Scientist: The target is an acyltransferase with this sequence: MKVHGPTELSASTHLGRNVNFNGLRVNGTGTLRIGDNFHSGEDCLIVTQNHRYHGEALPYDANYDLLPVTVGDNVWFGSRVTVLGGVTIGEGAIVQAASCVVKDVPAGAIVGGHPASQFSERDMAHYERLKSEDRFH

The starting antibody Fv, numbered sequentially along each chain, is: VH: QVQLVQSGAEVKKPGASVKVSCKAFGYTFTRSFLHWVRQAPGQGLEWVGWINPRNGDTNYAQKFQGRVTMTRDTSISTAYMELSRLRSDDTAVYYCARGGDYSGALAIWGQGTMVTVSS VL: DIQMTQSPSSVSASVGDRVTIACRASESIEILLNWYQQRPGKAPQLLIYADDNLESGVPSRFSGSGSGTDFTLTINSLQPEDFATYYCQQAFGGIFTFGGGTKLEIK

Co-folded model of the target and the binder:
Amino acid sequence: MKVHGPTELSASTHLGRNVNFNGLRVNGTGTLRIGDNFHSGEDCLIVTQNHRYHGEALPYDANYDLLPVTVGDNVWFGSRVTVLGGVTIGEGAIVQAASCVVKDVPAGAIVGGHPASQFSERDMAHYERLKSEDRFH
Amino acid sequence: QVQLVQSGAEVKKPGASVKVSCKAFGYTFTRSFLHWVRQAPGQGLEWVGWINPRNGDTNYAQKFQGRVTMTRDTSISTAYMELSRLRSDDTAVYYCARGGDYSGALAIWGQGTMVTVSS
Amino acid sequence: DIQMTQSPSSVSASVGDRVTIACRASESIEILLNWYQQRPGKAPQLLIYADDNLESGVPSRFSGSGSGTDFTLTINSLQPEDFATYYCQQAFGGIFTFGGGTKLEIK
């Protein structure tokens, strides 16, 4: 694991090999799984829980809904990416800087925006070739 | 050489439909999203939408939602844009353009197809 | 949708002049701004991608700068072939929008 900026992981965070953080904070106690060769830009946030707003107090009660997040192998987050709870980000996905991911991201997709949506994708033949040859940064 | 070659000019009456084609050469057609951008005479560029040639997924600008349909035929490396219920203000040059990777830039453009809508 | 405001709408200049064209986004797009040149009767051509990267074959007299909401295209020492219309474009969020264009005319 390499850390080049402020990073705060939860006790429920599970990392693969060769992960790189230029700055990422996890908010919540829901499970976060990050695969191999992950790279984050600066000031990223992953949320793994919500306050329970359907309960006994306004604006929410003392309880949380846990919303696990899974990030596949070889994923790249640009700087200032936010991920909301309960999403799966497929292997090889790229998340454009300043994006907010609110739903699942398909493997190899390139997504951006607030909320994030797909606007491009990897060349999967090229990706699979590099993966088979163990060409990781 | 990488290029996009579009179908020829069209003259249509209001209420009709038009279908413009864009054939790709020199690259793997399914590897890049293809965009459509139009330009009314003397006016600026206006994004119409994109298609992912690999799976047929589309995303249209809100202005065109319900009137535009983008399709492709991967066997001949060709994308299509159909615009229905034409109005005189749909008179424009329609370009196809190859989408970029991370930057979203449109690096390769077709030559354009003039569509004229007049009674 | 992110609106792109481009200024000025037209500029008159002479060969050899330095020209600056501005583009403002209605919200931050980081550095994800692209610039195009369109000569009369021709398709647009990509000049600069992701704020300041020159597309292959583009002369070094063209440069881009900016981040967030405010971006600038600069043309140093104008040449006769540079009299054209210039567009900025953003692609943040899967929705593509262009600025209104800046027409660069010979004085």
């Amino acid at each position: 694991m390499k850390v080049h900026g402020p990073t705060e992981l939860s006790a429920s965070t599970h990392l693969g090999r060769n992960v790189n953080f230029n700055g990422l904070r996890v908010n919540g106690t829901g499970t976060l799984r990050i695969g191999d060769n992950f790279h984050s830009g600066e000031d990223c946030l992953i949320v793994t829980q919500n306050h329970r707003y359907h309960g006994e107090a306004l604006p929410y009660d003392a309880n949380y809904d846990l919303l696990p997040v899974t990030v596949g192998d070889n994923v790249w987050f640009g700087s200032r990416v936010t991920v909301l709870g309960g999403v799966t980000i497929g292997e090889g996905a790229i998340v454009q800087a300043a994006s907010c991911v609110v739903k699942d991201v398909p493997a190899g997709a390139i997504v951006g925006g607030h909320p994030a949506s797909q606007f491009s994708e990897r060349d999967m033949a090229h990706y699979e070739r590099l993966k088979s040859e163990d060409r990781f940064h | 050489q990488v290029q996009l070659v579009q179908s020829g000019a069209e003259v249509k009456k209001p209420g009709a439909s038009v279908k413009v084609s864009c054939k790709a050469f020199g690259y793997t057609f399914t590897r890049s999203f293809l965009h459509w951008v139009r330009q009314a005479p003397g006016q600026g560029l206006e994004w119409v939408g994109w298609i992912n040639p690999r799976n047929g997924d589309t995303n249209y600008a809100q202005k065109f939602q319900g009137r535009v349909t983008m399709t492709r035929d991967t066997s001949i490396s060709t994308a299509y844009m159909e615009l229905s219920r034409l109005r005189s203000d749909d008179t424009a040059v329609y370009y196809c353009a190859r989408g970029g990777d991370y930057s979203g830039a449109l690096a390769i453009w077709g030559q354009g197809t003039m569509v004229t809508v007049s009674s | 949708d992110i609106q792109m405001t481009q200024s000025p709408s037209s500029v008159s200049a002479s060969v050899g002049d330095r020209v600056t064209i501005a583009c403002r986004a209605s919200e931050s797009i980081e550095i994800l701004l692209n610039w195009y040149q369109q000569r009369p009767g021709k398709a647009p051509q990509l000049l600069i991608y992701a704020d300041d990267n020159l597309e292959s074959g583009v002369p070094s007299r063209f440069s881009g700068s900016g981040s967030g909401t405010d971006f600038t295209l600069t043309i140093n020492s104008l040449q006769p072939e540079d009299f054209a219309t210039y567009y900025c474009q953003q692609a943040f969020g899967g929705i593509f929008t262009f600025g209104g264009g800046t027409k660069l005319e010979i004085k």

What does the site look like?

Colleague: Heavy F33 and W50 rest on a target strand spanning Q118 to E121, while heavy R54 and R31 pair with target E121 and D123. Light E30 and F92 meet target loops around R80, A98 and G113. The structures and binding effects are all computed, and however plausible, none is measured.

Scientist: In the first round, how does light F92N stack up against the starting parent on predicted binding?

Colleague: Far behind it. Light F92, in CDR-L3, lies against target A98, G113 and H114, and the variant has no reliable pose. A small, polar amide probably cannot replace the ring's broad nonpolar face.

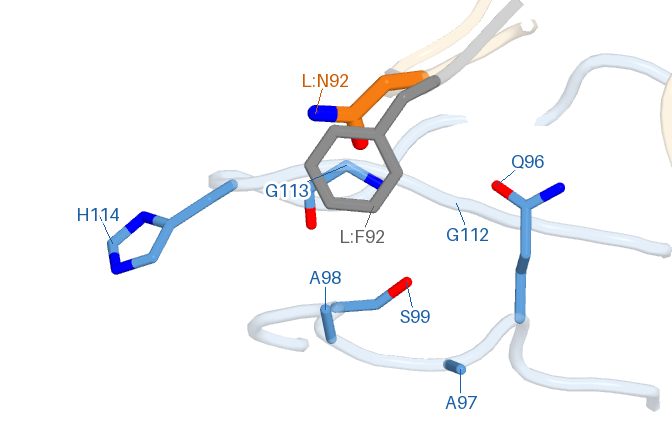
Light F92N is shown by target Q96 to S99 and G112 to H114, with the old side chain gray, the new one orange and the target's residues blue. The close-ups each come from a single predicted structure, whose polar contacts are dashed; the discussion ignores those that don't recur across predictions.

Scientist: Does heavy F33P/R54Y/D101G retain less predicted affinity than the parent?

Colleague: Yes, far less. It removes the heavy F33 ring from the target strand and the charge that pairs with target E121, while heavy D101 only grazes target F119 and S120. The variant's placement is uncertain, and no single swap can take the blame.

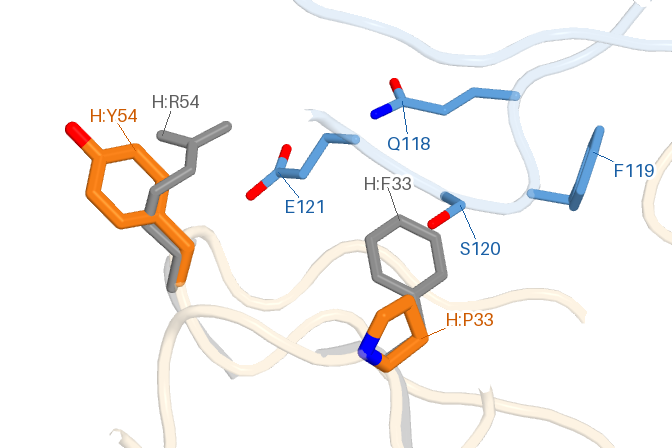
Heavy F33P/R54Y is laid onto the parent's pose beside target Q118 to E121.

Scientist: Is heavy R54K a stronger binder?

Colleague: No, it's predicted to be weaker. Lysine keeps the positive charge in CDR-H2, but without a dependable pose, a bridge to target E121 is unconfirmed. Arginine's longer reach and forked tip may suit that carboxylate better.

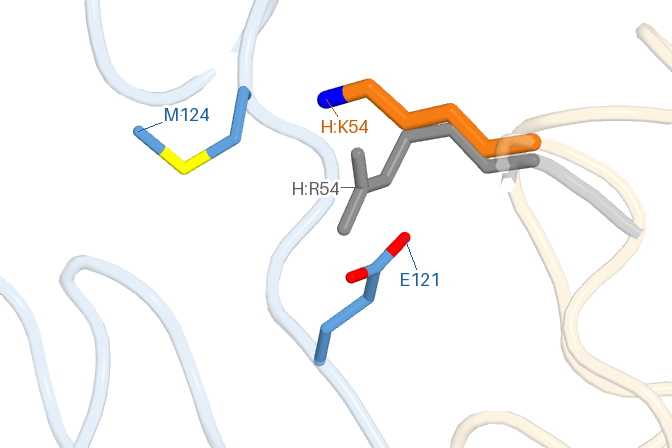
Heavy R54K is shown with target E121 and M124.

Scientist: Assuming light E30R were built, would it beat the parent at binding?

Colleague: Probably not; it's expected to fall far short. Light E30, in CDR-L1, forms a salt bridge with target R80 and touches target A97 and A98. The new contacts are unresolved, but placing two positive charges together plausibly causes repulsion.

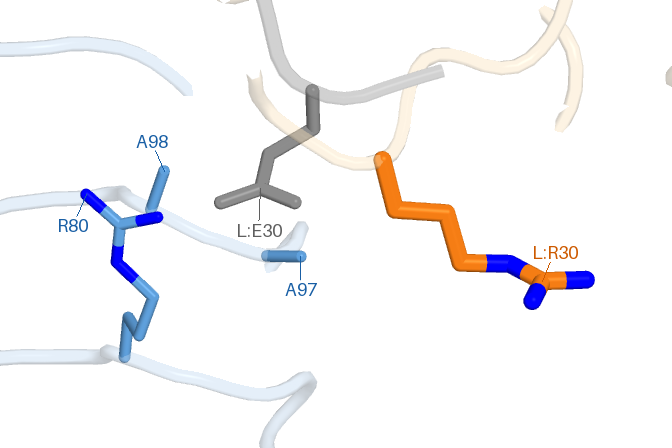
Light E30R is shown with target R80, A97 and A98.

Scientist: How does heavy T30E/D101H with light G93S compare with the parent?

Colleague: Far behind in modelled binding, with no settled pose. Heavy T30 brushes target E121, so glutamate there could be repelled. Histidine adds bulk near target F119 and S120, and serine might disturb the backbone hydrogen bond from light G93 to target S117. Any of these could contribute.

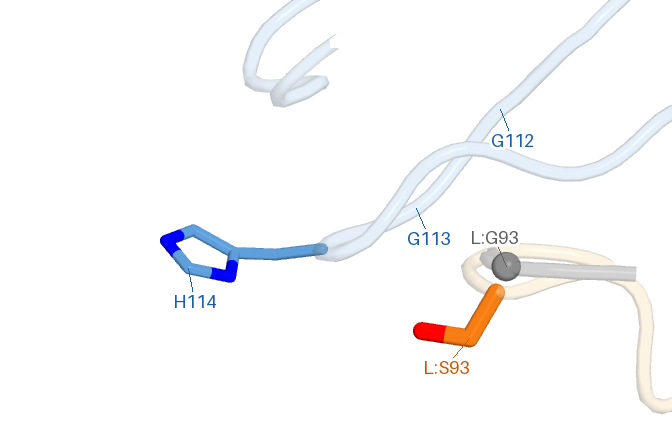
Light G93S is shown with target G112, G113 and H114.

Scientist: Does heavy F33S/N52K with light G93S hold less affinity than the parent?

Colleague: Yes, much less, by prediction. It gives up the ring on the target strand and the heavy N52 amide that hydrogen-bonds to target E121, and again replaces the light glycine. The variant cannot be placed reliably, and the three effects can't be separated.

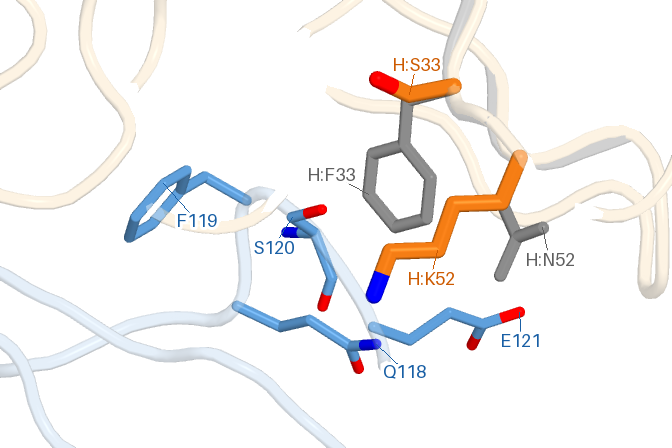
Heavy F33S/N52K is overlaid on the parent's pose near target Q118 to E121.

Scientist: Does light E30Q bind more strongly?

Colleague: No, it's computed to bind more weakly. Its contacts are uncertain, but glutamine keeps roughly glutamate's shape without the charge that pairs with target R80. Since neutralizing costs something and reversing costs more, the negative charge itself seems to matter.

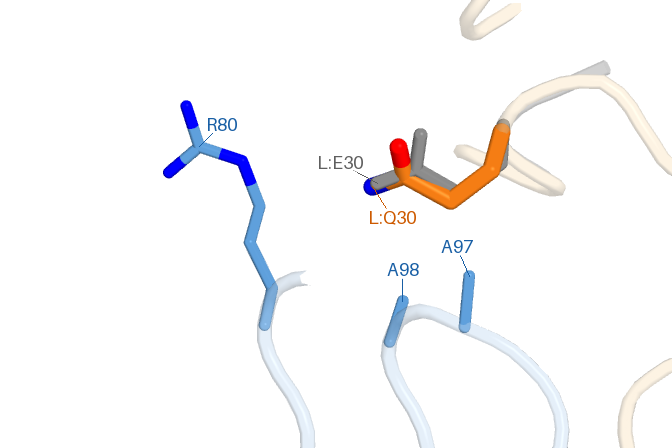
Light E30Q is shown beside target R80, A97 and A98.

Scientist: If heavy R54N were made, would it outbind the parent?

Colleague: Probably not; the prediction has it falling short, with no clear pose. Asparagine is short and neutral, so it cannot form the salt bridge to target E121. Together with the lysine result, that suggests both charge and geometry count here.

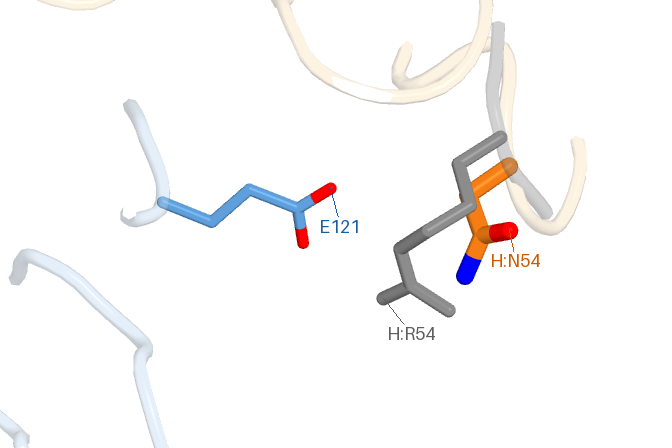
Heavy R54N is shown with target E121.

Scientist: Where does heavy R31S/R54K/A107D stand against the parent on predicted binding?

Colleague: Behind it. The arginines that pair with target D123 and E121 are both replaced, while heavy A107 has no lasting target contact to lose. The new arrangement is unclear. Heavy R54K already does worse alone, so this says little about the other swaps.

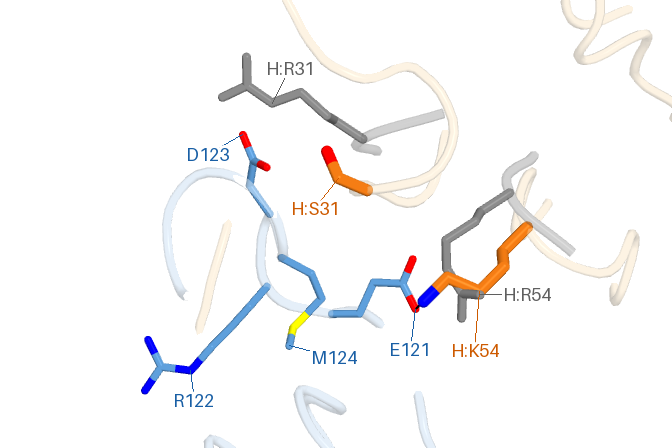
Heavy R31S/R54K is shown with target E121 to M124.

Scientist: Does heavy F33K retain less affinity than the parent?

Colleague: Yes, far less is predicted. This CDR-H1 ring lies across target Q118, F119, S120 and E121, and the lysine variant finds no convincing pose. A flexible, charged chain is probably a poor substitute for a flat surface, and costly to bury.

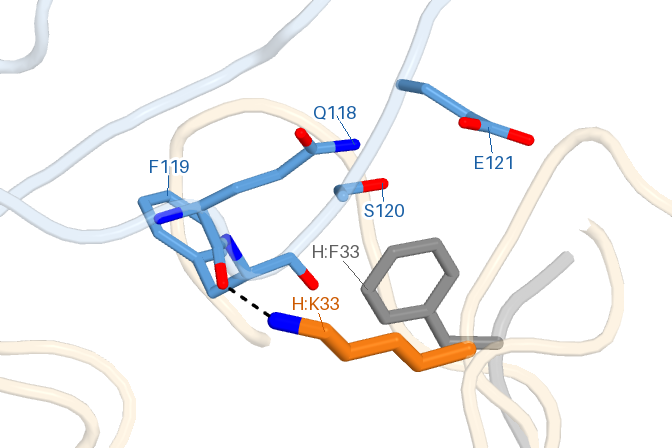
Heavy F33K is shown against target Q118 to E121.

Scientist: Is light G94Q a stronger binder?

Colleague: No, it's modelled as much weaker, with its position unresolved. Light G94, in CDR-L3, only skims target G112, S117 and F119. There may be no room for a side chain, or the loop may need a backbone shape that glycine adopts easily.

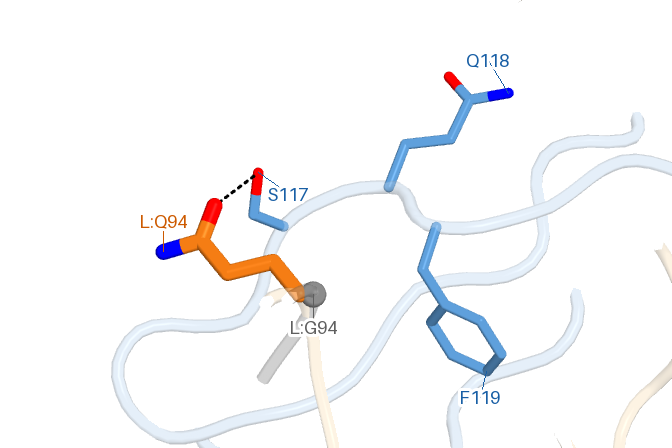
Light G94Q is shown with target S117, Q118 and F119.

Scientist: Would heavy S32G, if built, beat the parent at binding?

Colleague: Most likely, yes; it's predicted to bind better and becomes the parent. Neither serine nor glycine at this CDR-H1 position touches the target steadily, so local contacts don't explain the gain. Elsewhere, light F96 now rests against target F119, perhaps reflecting a small shift in how the antibody sits.

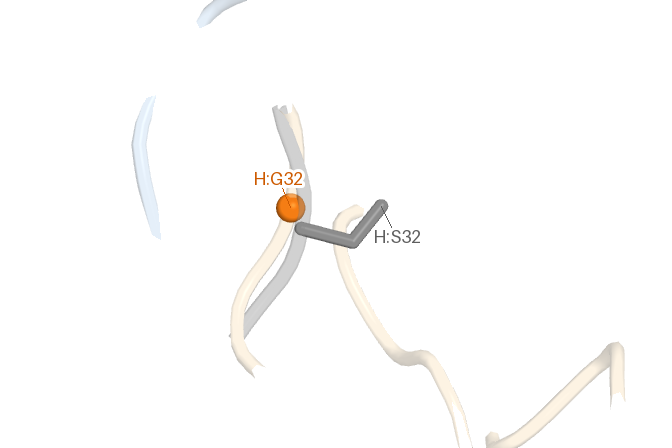
Heavy S32G is shown with no target residue close enough to draw.

Scientist: How does heavy F33I stack up against this parent?

Colleague: Far behind on computed binding, and without a trustworthy pose. Isoleucine is nonpolar, but branched and smaller than the ring covering target Q118 to E121. With lysine also doing poorly, the flat aromatic shape seems to matter beyond hydrophobicity alone.

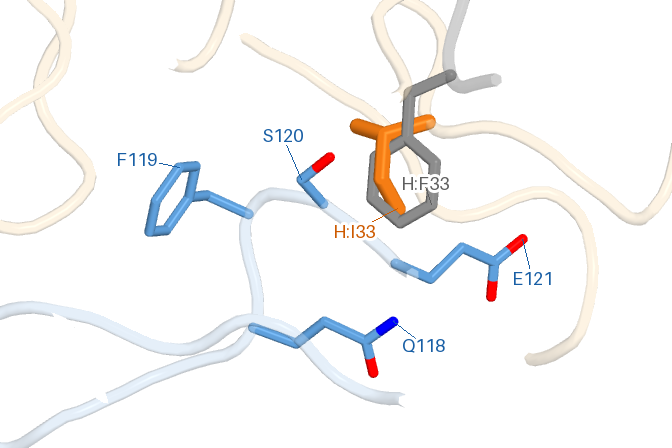
Heavy F33I is shown beside target Q118 to E121.

Scientist: Does heavy R31T retain less affinity than the parent?

Colleague: No, it's predicted to hold more, and the swap is carried forward. Threonine still sits against target D123 but gives up arginine's salt bridge, so the contacts offer no clear reason for the gain. Possibly that bridge barely repays the cost of immobilizing a long side chain and stripping away its water.

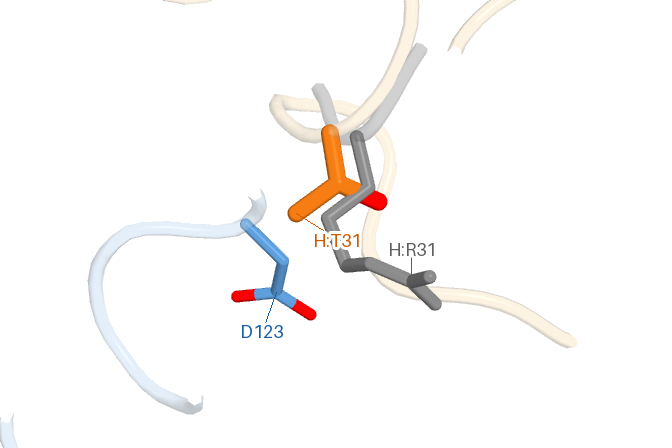
Heavy R31T is shown with target D123.

Scientist: Is heavy Y102I a stronger binder?

Colleague: No, it's expected to bind about as well, so the parent keeps tyrosine. Both residues at this CDR-H3 position make a backbone hydrogen bond to target Q96. Isoleucine also nestles against target W76 and I110, a reasonable nonpolar match that brings no evident net benefit.

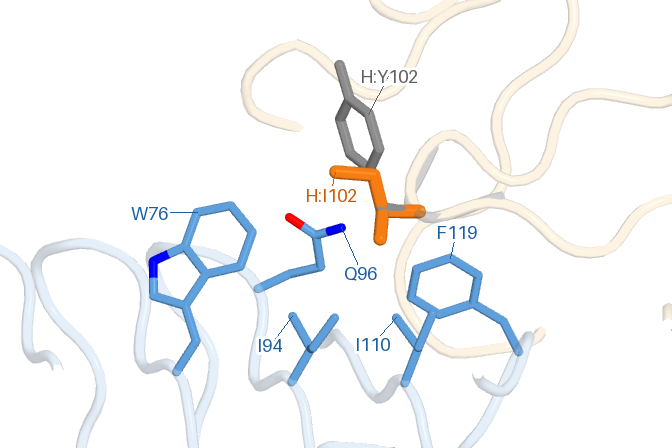
Heavy Y102I is shown with target W76, I94, Q96, I110 and F119.

Scientist: Assuming heavy D101G/Y102I with light L33V were built, would it beat the parent at binding?

Colleague: Most likely, yes; it's predicted to be better and becomes the parent. Heavy G101 keeps the backbone hydrogen bond to target S120 that aspartate makes in the outgoing parent. Heavy I102 lies against target W76 and I94 but lacks tyrosine's backbone bond to target Q96. Light position 33 has no stable target contact either way.

Elsewhere, heavy G32 and light G93 gain backbone hydrogen bonds to target E121 and Q96 respectively, and light F92 also reaches target Q96. Heavy T31 leaves target D123, while target E121 loses its contact with heavy F33 and its hydrogen bond to heavy N52. Since heavy Y102I alone is neutral, the gain presumably needs at least one other swap, though which is unclear.

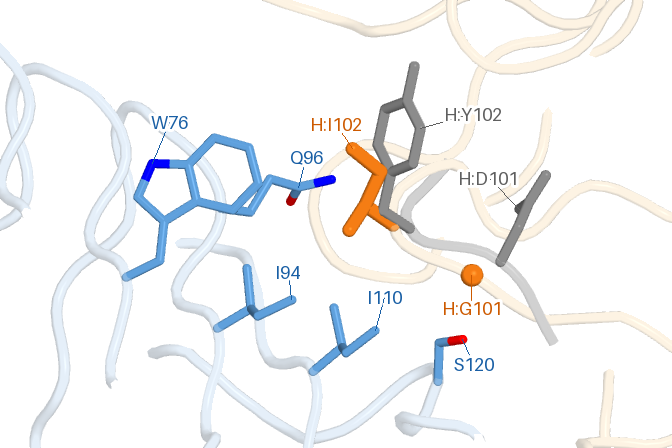
Heavy D101G/Y102I is shown with target W76, I94, Q96, I110 and S120.

Scientist: Which design comes out best overall?

Colleague: The one carrying heavy R31T/S32G/D101G/Y102I and light L33V. It's predicted to bind far better than the start, with a confidently modelled interface. Its sequence is: VH: QVQLVQSGAEVKKPGASVKVSCKAFGYTFTTGFLHWVRQAPGQGLEWVGWINPRNGDTNYAQKFQGRVTMTRDTSISTAYMELSRLRSDDTAVYYCARGGGISGALAIWGQGTMVTVSS VL: DIQMTQSPSSVSASVGDRVTIACRASESIEILVNWYQQRPGKAPQLLIYADDNLESGVPSRFSGSGSGTDFTLTINSLQPEDFATYYCQQAFGGIFTFGGGTKLEIK

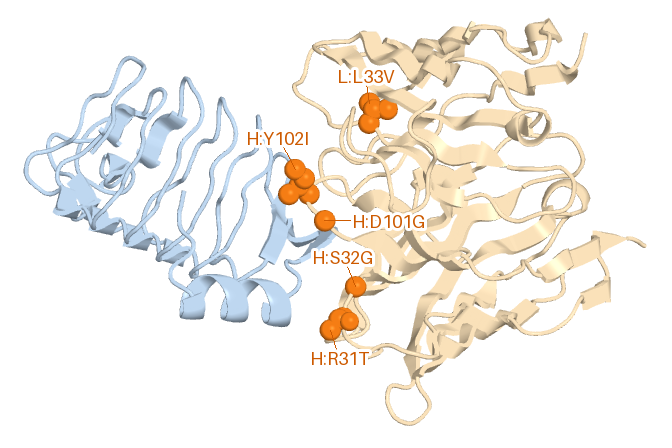
The whole final complex is shown with the target pale blue, the binder pale orange and side chains that differ from the start as orange spheres.

Scientist: So what does this target want from a binder?

Colleague: The predictions favor aromatic faces on two patches: heavy F33 and W50 on the strand around target F119, and light F92 against target Q96, A98 and G113. They also favor two salt bridges, from arginine at heavy 54 to target E121 and from glutamate at light 30 to target R80. Heavy 31 does better with threonine despite losing its bridge, so not every charge pair is worth keeping.

In the best combination, heavy I102 supplies nonpolar contact with target W76 and I94, while glycines at heavy 32, heavy 101 and light 93 make backbone hydrogen bonds. The predictions argue against replacing the rings at heavy 33 or light 92, neutralizing or reversing light E30, trading heavy R54 even for lysine, and adding bulk at light G94.